# Substitutions in a minibinder against endoribonuclease YbeY

The target is endoribonuclease YbeY from a Gammaproteobacteria bacterium.

Target sequence: MIQVAIQDASDLVPEAELSGAGIRELVRSSLTRFTREGAVTVRLVEEAESRELNRRWRGVDRPTNVLAFPSDRELGEIGDIVICMPLVRSESGGRGSTPAAHLAHLVVHGSLHLAGLDHHDPKQARAMESLESELLTQAGWPDPWAEERE

Starting binder: MLIILDLRDASDEEEILEELKKVVKNLKGNKRVSLLGFYYSRPEGKEIPFRAAMEVKDGEIRRIRIRFAA

The predicted pose of the binder on its target:
């Protein structure tokens, strides 16, 4: 079984439409076709922590909406996902998205990175996007890529 | 559980392990710990990120694997 822990290190109130149970289910549904067991932590942070992690781990001195840190499967750790909640809100201000829907997408996106998927080139990006659309719509969330398919 | 840790004064893996023992010594029960850490490499003159995964029982490390960012 995939065990998911949530660490809320943000001063922001969690999104009412996406509960902790909802986050855990999105992580599990995203990973279950790749692994049947392991542990994941989803950490919700503010801009300062996101920026510091991004700078120290990736060399980019700015906050980012999601970071994924694979861990050690031999000890039952799939990895960790760090999500910047202020960016979730500011980025969701666009048409067709709410903070909860954007958070759901970033949870799936980070989970697929823990599974080893990537988007370095257009073919990889489309494969990953297709899986994101499938997972999110099956869970009752909007398709984040709907306009690209038209 | 995820722990984020700065080990600025540790200079080798043995010193890192000794610091990790201190970090987990107060954890109760069975815990799985995922760690995002940083240590300063004196030969390279820079900070190096590392990951650790640990099984901890009543404050004692039962298994540990450490991986350094290249």
């Amino acid at each position: 079984m995939i065990q998911v822990a949530i660490q809320d290190a943000s001063d922001l109130v969690p999104e009412a439409e996406l509960s902790g149970a909802g986050i855990r289910e999105l992580v599990r549904s995203s990973l279950t076709r790749f692994t049947r067991e392991g542990a994941v932590t989803v950490r919700l942070v503010e801009e300062a922590e996101s920026r510091e992690l991004n700078r120290r781990w990736r060399g980019v001195d700015r906050p980012t909406n999601v970071l994924a840190f694979p861990s050690d499967r031999e000890l039952g750790e799939i990895g960790d996902i760090v999500i910047c909640m202020p960016l979730v809100r500011s980025e969701s201000g666009g048409r067709g998205s709410t903070p909860a829907a954007h958070l759901a997408h970033l949870v799936v996106h980070g989970s697929l990175h823990l599974a080893g998927l990537d988007h370095h080139d257009p073919k990889q990006a489309r494969a990953m996007e297709s899986l994101e659309s499938e997972l999110l719509t099956q869970a009752g969330w909007p398709d984040p890529w709907a306009e690209e398919r038209e | 559980m995820l722990i984020i840790l700065d080990l600025r004064d540790a200079s080798d893996e043995e010193e890192i392990l000794e610091e990790l023992k201190k970090v987990v010594k107060n954890l109760k029960g069975n815990k799985r710990v995922s760690l995002l850490g940083f240590y300063y490499s004196r030969p390279e003159g820079k900070e190096i990120p590392f990951r650790a995964a640990m099984e901890v029982k009543d404050g004692e490390i039962r298994r540990i694997r450490i991986r350094f960012a290249a």

All structures and binding outcomes here are computed predictions, and none has been measured.

## Round 1: Leu36Met and Met54Ile

Leu36Met with Met54Ile versus the starting design: predicted binding favors the starting design, which remains the parent. On binder strand 2, Met36 meets the target's Trp57 and Phe69 just as leucine does, while either residue at 54 only grazes target Leu75. The contacts do not explain the loss.

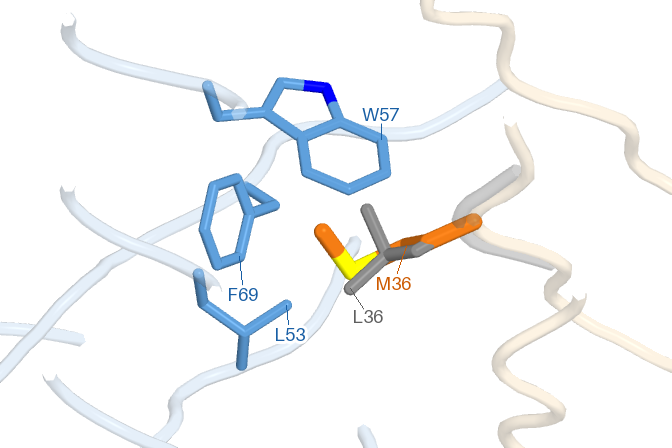
Leu36Met beside target Leu53, Trp57 and Phe69, with the old side chain gray, the new one orange and target residues blue. In every panel, a dashed line is a polar contact in that particular model; only those that persist from model to model count as bonds in the text.

## Round 2: Glu44Lys

It would seem that Glu44Lys leaves predicted affinity about where it was. This binder loop position makes no lasting target contact with either charge. The parent keeps Glu44.

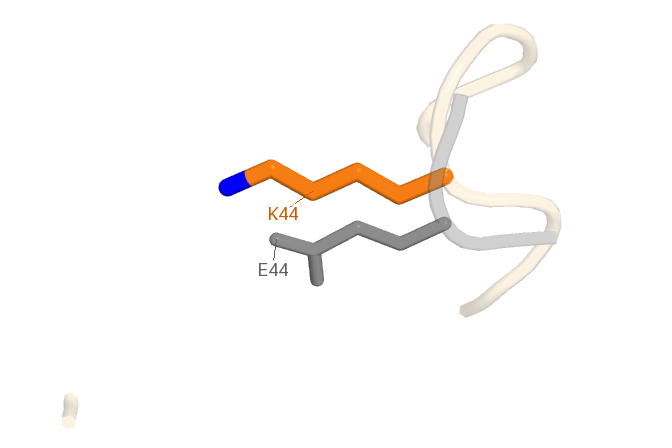
Glu44Lys, with no target residue near enough to draw.

## Round 3: Asn26Asp, Arg32Leu and Glu55Gln

Asn26Asp, Arg32Leu and Glu55Gln together are predicted to bind more tightly than the parent. Leu32 rests against target Gly76, which arginine only brushes. Gln55 lies against target Leu75 and hydrogen-bonds to its backbone, plausibly because an amide can donate a bond where glutamate cannot. Loop position 26 stays off the interface. Credit cannot be divided, and all three carry forward.

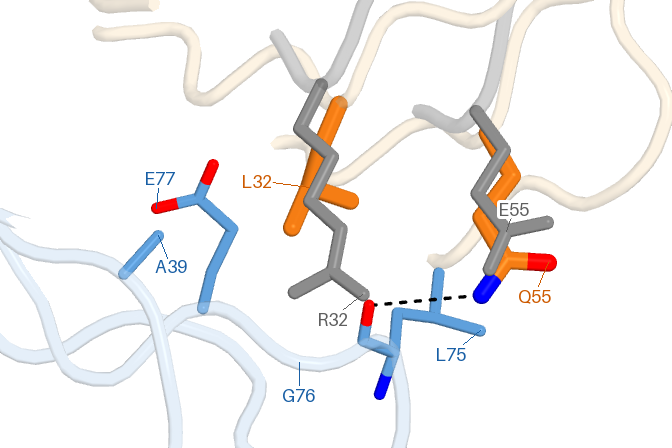
Arg32Leu and Glu55Gln near target Ala39, Leu75, Gly76 and Glu77.

## Round 4: Ile4Tyr, Phe50Arg and Arg51Val

Ile4Tyr, Phe50Arg and Arg51Val push predicted binding far downward, leaving no reliably modelled complex. In the parent, Ile4 lies against target Arg43 and Leu53, where tyrosine may be too bulky, and Arg51 hydrogen-bonds to the target backbone, which a valine side chain cannot do. Phe50 hardly reaches the target. Any of the three could be responsible, and none is kept.

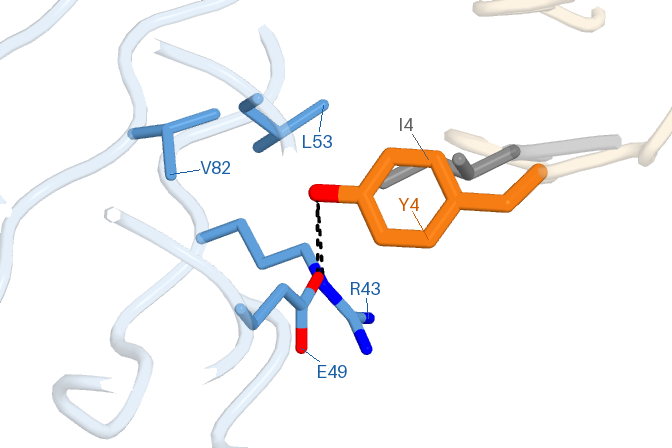
Ile4Tyr among target Arg43, Glu49, Leu53 and Val82.

## Round 5: Leu32Ile, Leu36Met and Arg65Ala

Leu32Ile, Leu36Met and Arg65Ala versus the parent: a large predicted advantage to the parent. Ala65 still touches target Leu75 but gives up arginine's salt bridges to target Asp72 and Glu74, a plausible cost beside an acidic patch. Ile32 shifts from target Gly76 to Ala39, and Met36 keeps leucine's partners. No single cause is isolated.

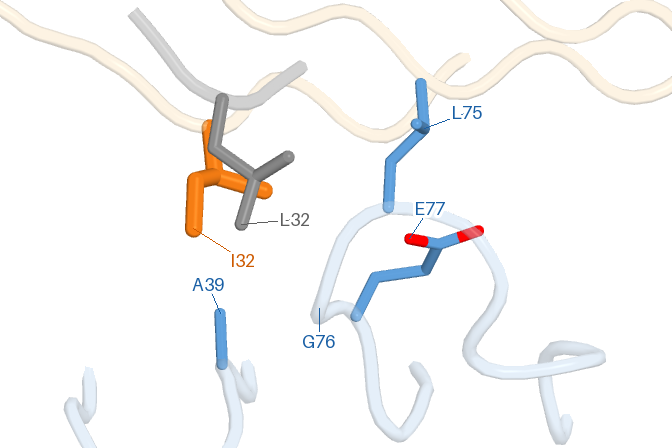
Leu32Ile near target Ala39, Leu75, Gly76 and Glu77.

## Round 6: Ile64Val

Ile64Val appears to leave predicted affinity essentially unchanged. Both side chains, on binder strand 4, only skim target Leu75. Binder Arg67 gains a salt bridge to target Asp72 without evident benefit, and Ile64 stays.

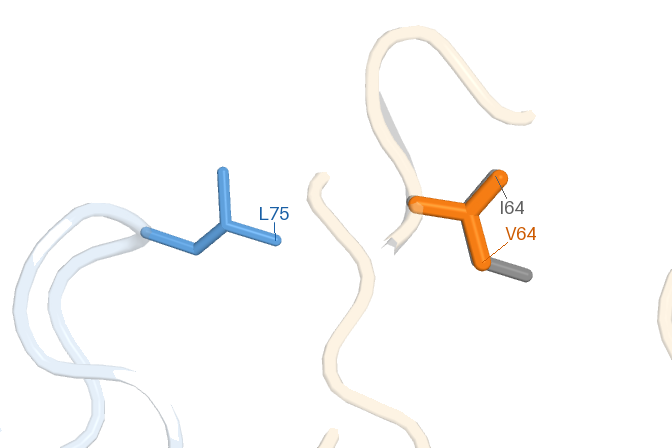
Ile64Val beside target Leu75.

## Round 7: Val33Ser, Phe38Asp and Glu47Val

Val33Ser, Phe38Asp and Glu47Val are expected to bind far more loosely than the parent. Phe38 covers target Leu53, Arg56 and Trp57. Aspartate trades that nonpolar cover for a salt bridge to Arg56 and sits near the like charge of target Glu52. Val47 cannot pair with Arg56, and binder Asp6 loses its bridge there too. These losses probably outweigh Ser33's backbone hydrogen bond to target Glu77, and the set is dropped.

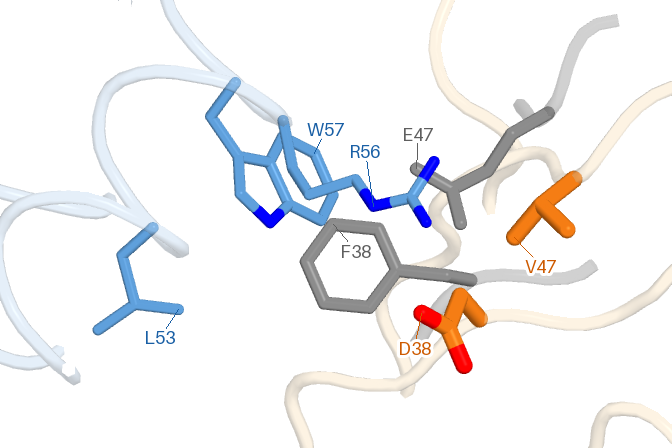
Phe38Asp and Glu47Val facing target Leu53, Arg56 and Trp57.

## Round 8: Glu47Ile

Glu47Ile pushes predicted binding downward. Isoleucine leans on target Arg56 in place of glutamate's salt bridge, binder Asp6 again loses its own bridge, and binder Ala53 parts from target Glu77. The cost may lie in these combined shifts more than in the charge alone. Glu47 stays.

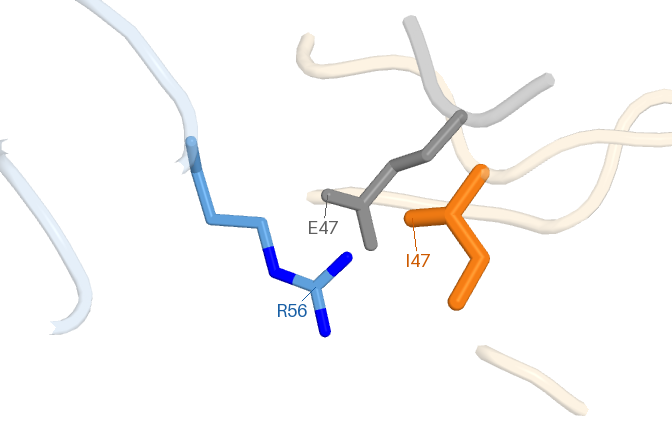
Glu47Ile beside target Arg56.

## Round 9: Arg51Gln

Arg51Gln versus the parent: the predicted advantage goes to the variant, which becomes the parent. On binder strand 3, glutamine keeps the hydrogen bonds to the backbone of target Phe69 and Pro70 and still touches Ser71. It gives up arginine's salt bridge to target Asp80 and its packing against Trp57 and Phe69. A smaller, neutral donor may reach that backbone with less crowding or a lower cost of shedding water.

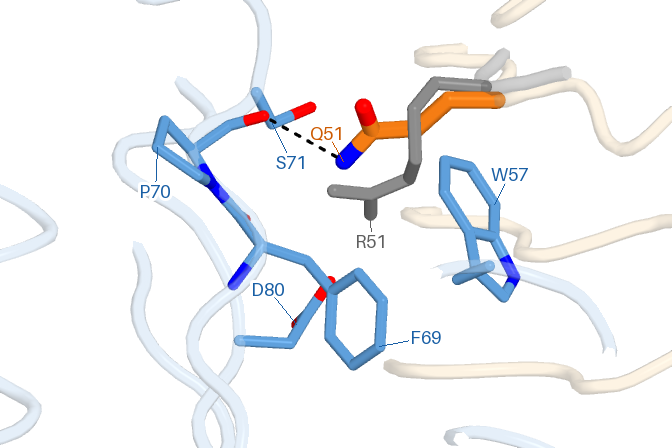
Arg51Gln among target Trp57, Phe69, Pro70, Ser71 and Asp80.

## Round 10: Leu2Phe, Ser34Leu and Phe50Tyr

It would seem that Leu2Phe, Ser34Leu and Phe50Tyr leave predicted affinity much lower, with no dependable binding mode. The parent's Leu2 fits against target Thr41, Arg43 and Asp80, and its Ser34 hydrogen-bonds to Asp80. Larger side chains may crowd this area, and leucine cannot make serine's bond. Tyr50 may also contribute. All three are discarded.

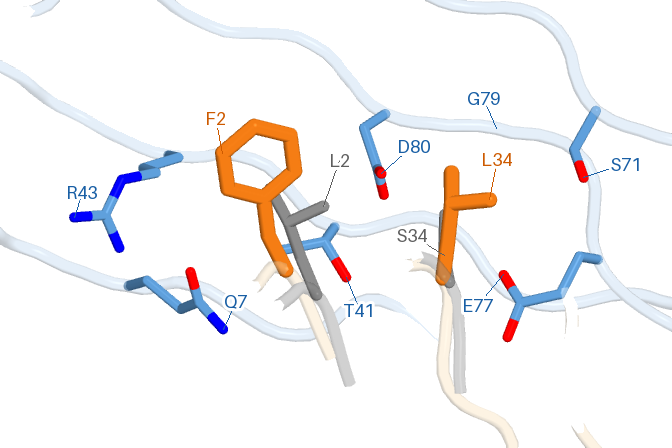
Leu2Phe and Ser34Leu near target Gln7, Thr41, Arg43, Glu77 and Asp80.

## Round 11: Lys25Arg

Lys25Arg is probably indistinguishable from the parent in predicted binding. It preserves the charge at a position on the binder's helix that has no stable target partner. Lys25 stays.

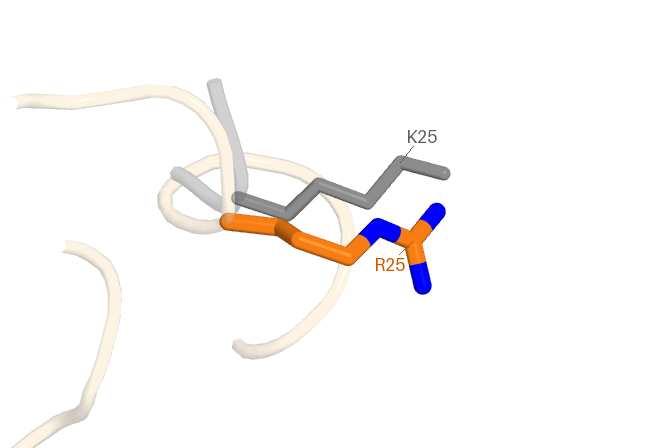
Lys25Arg, with no target residue within drawing range.

## Round 12: Phe38Ile and Ile48Ser

Phe38Ile with Ile48Ser pushes predicted binding upward. Ile38 keeps phenylalanine's contacts with target Arg56 and Trp57, so an aromatic ring appears unnecessary, and position 48 is off the interface either way. Binder Gln51 loses its bond to target Phe69, and binder Ala69 leaves Trp57, so the contacts do not account for the gain. Both substitutions carry forward.

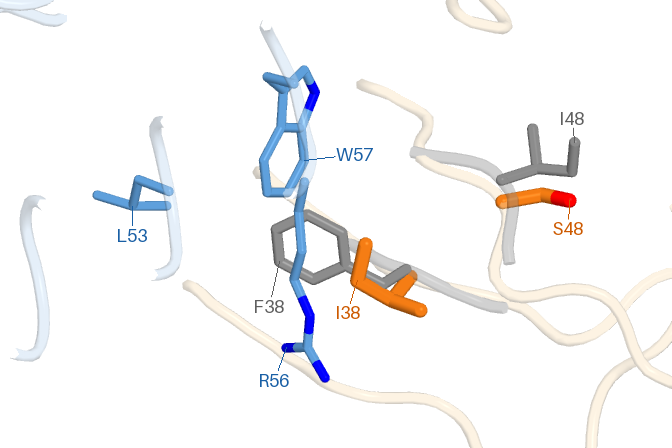
Phe38Ile and Ile48Ser, shown with target Leu53, Arg56 and Trp57.

## Round 13: Gln51Arg and Ala53Ser

Gln51Arg with Ala53Ser versus the parent: predicted binding strongly favors the parent. Arg51 regains its salt bridge to target Asp80. Ser53 hydrogen-bonds to target Ser71 but abandons alanine's contacts with Leu75 and Glu77, while binder Arg67 loses its hold on Ser71. The added polar bonds seem a poor exchange for the earlier fit against this target loop.

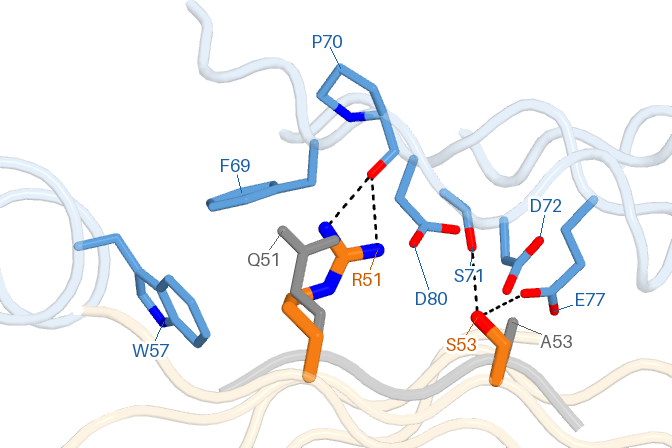
Gln51Arg and Ala53Ser near target Phe69, Pro70, Ser71, Glu77 and Asp80.

## Round 14: Leu35Val and Glu47Pro

Leu35Val with Glu47Pro seems to leave predicted affinity about where it was. Position 35 does not engage the target. Pro47 forfeits the salt bridges to target Arg55 and Arg56, and binder Asp6 loses its bridge too, but Pro47 and binder Pro49 both lie against Arg56. That packing may compensate, so an acid at 47 looks replaceable in this setting. The parent is unchanged.

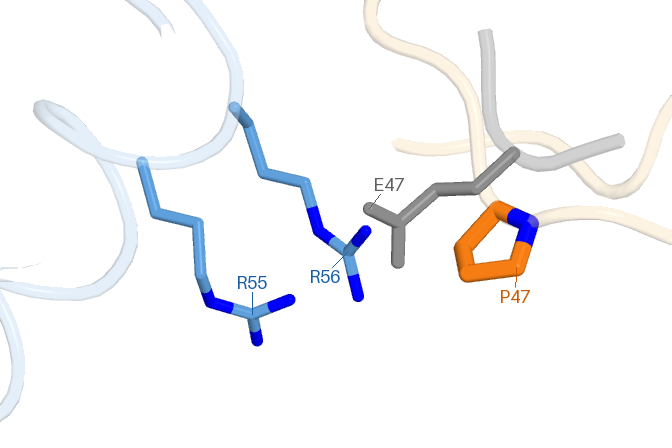
Glu47Pro beside target Arg55 and Arg56.

## Round 15: Gln51Phe, Ala53Ser and Arg67Met

Gln51Phe, Ala53Ser and Arg67Met are predicted to bind far more weakly than the parent. Phe51 meets target Trp57 and Phe69 but cannot replace glutamine's hydrogen bond to the Pro70 backbone. Met67 loses arginine's bonds to the backbone of target Pro70 and Ser71, and Ser53 keeps Leu75 but not Glu77. Nonpolar contact seems unable to stand in for these donors, though the effects are not separable. None is kept.

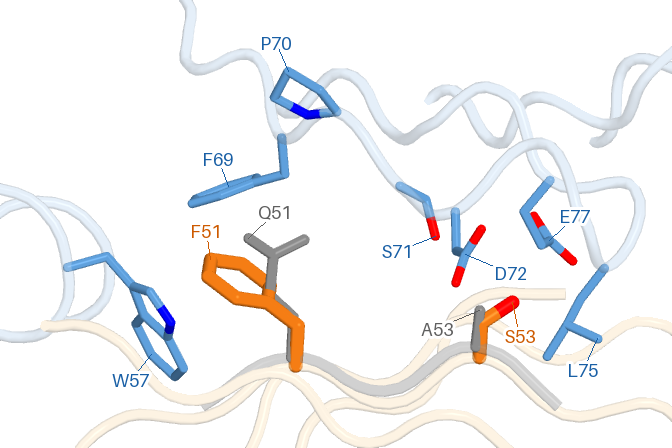
Ala53Ser and Gln51Phe near target Trp57, Phe69, Pro70, Ser71, Leu75 and Glu77.

## Round 16: Phe50Leu

Phe50Leu alone pushes predicted binding sharply downward. Either side chain only grazes target Trp57, yet binder Ser34 and Arg67 lose contacts with target Glu77 and Ser71 respectively, and binder Arg8 ends up near the like charge of target Arg56. Phe50 may support the binder's own fold, which could also bear on rounds 4 and 10. It stays.

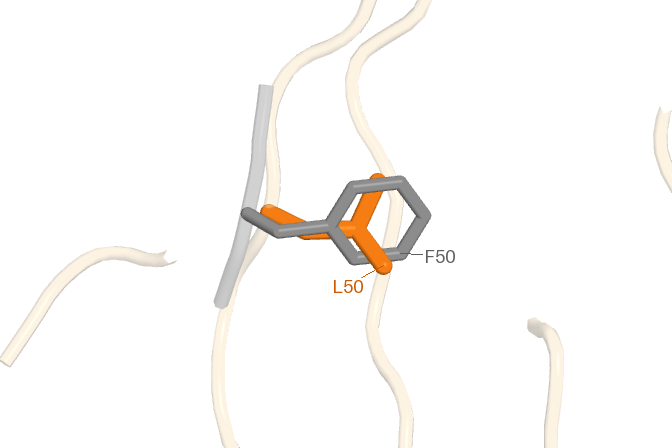
Phe50Leu, with no target residue close enough to appear.

## Round 17: Leu2Ser and Ala53Arg

Leu2Ser with Ala53Arg versus the parent: a large predicted advantage to the parent, as the variant finds no credible placement. Serine offers little to replace Leu2's packing against target Thr41, Arg43 and Asp80. Arginine may be too long for the space Ala53 occupies beside target Leu75 and Glu77, despite the nearby negative charge. Either could be the cause.

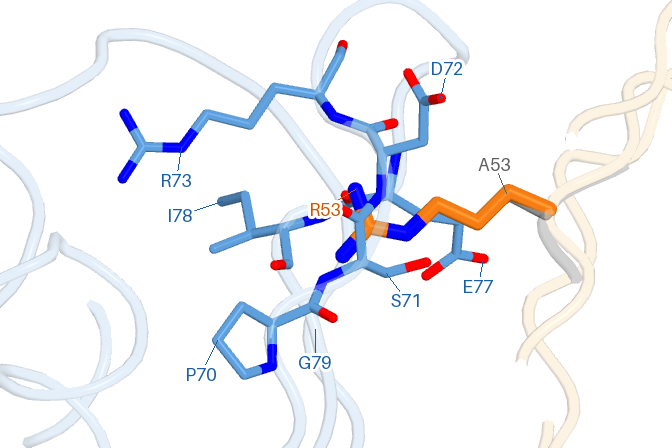
Ala53Arg laid onto the parent's pose, near target Pro70, Ser71, Asp72 and Glu77.

## Round 18: Leu32Gln and Arg65Ile

It would seem that Leu32Gln with Arg65Ile leaves predicted affinity far lower, and no trustworthy complex emerges. Isoleucine cannot form Arg65's salt bridges to target Asp72 and Glu74, and glutamine puts a polar group where Leu32 meets target Gly76. As in round 5, both positions change together, so neither is isolated. The parent stands.

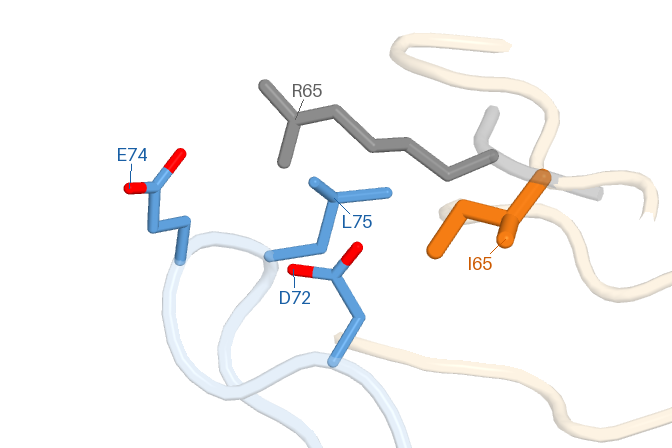
Arg65Ile laid onto the parent's pose, beside target Asp72, Glu74 and Leu75.

## Round 19: Ile64Val

Ile64Val, tried on the current parent, is again probably indistinguishable in predicted binding. Contact with target Leu75 remains marginal with or without the extra carbon, and Ile64 stays.

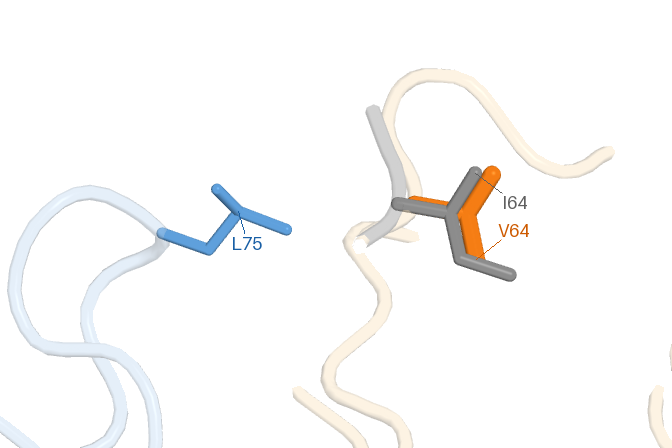
Ile64Val next to target Leu75.

## The final design

The best design is the round 12 variant, predicted to bind far better than the start through a confidently modelled interface. It carries Asn26Asp, Arg32Leu, Phe38Ile, Ile48Ser, Arg51Gln and Glu55Gln.

Final binder: MLIILDLRDASDEEEILEELKKVVKDLKGNKLVSLLGIYYSRPEGKESPFQAAMQVKDGEIRRIRIRFAA

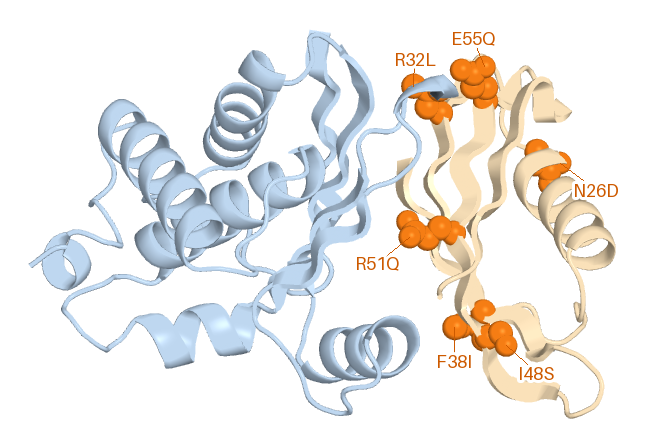
The final complex, with the target pale blue, the binder pale orange and side chains that differ from the start as orange spheres.

## What the predictions favor against YbeY

The predictions favor a binder sheet with nonpolar Leu36, Ile38 and Pro49 around target Trp57, and Leu2 and Ile4 against the target strand bearing Arg43. Binder Asp6 and Glu47 pair with target Arg56, although proline at 47 ties in one combination.

Along the target stretch from Pro70 to Asp80, they favor side chains that hydrogen-bond to the backbone: binder Gln51, Gln55 and Arg67. Arg51Gln is the only gain traced to a single substitution. Binder Ala53 and Ser34 stay small, Leu32 rests on target Gly76, and Arg65 pairs with target Asp72 and Glu74.

They disfavor isoleucine at binder position 47 and leucine in place of Phe50, even though that ring scarcely meets the target. On the weaker evidence of combined substitutions, they also disfavor aromatic bulk at 2 or 4, serine at 2, methionine at 36, aspartate at 38, nonpolar residues at 34, 51, 65 or 67, and serine or arginine at 53.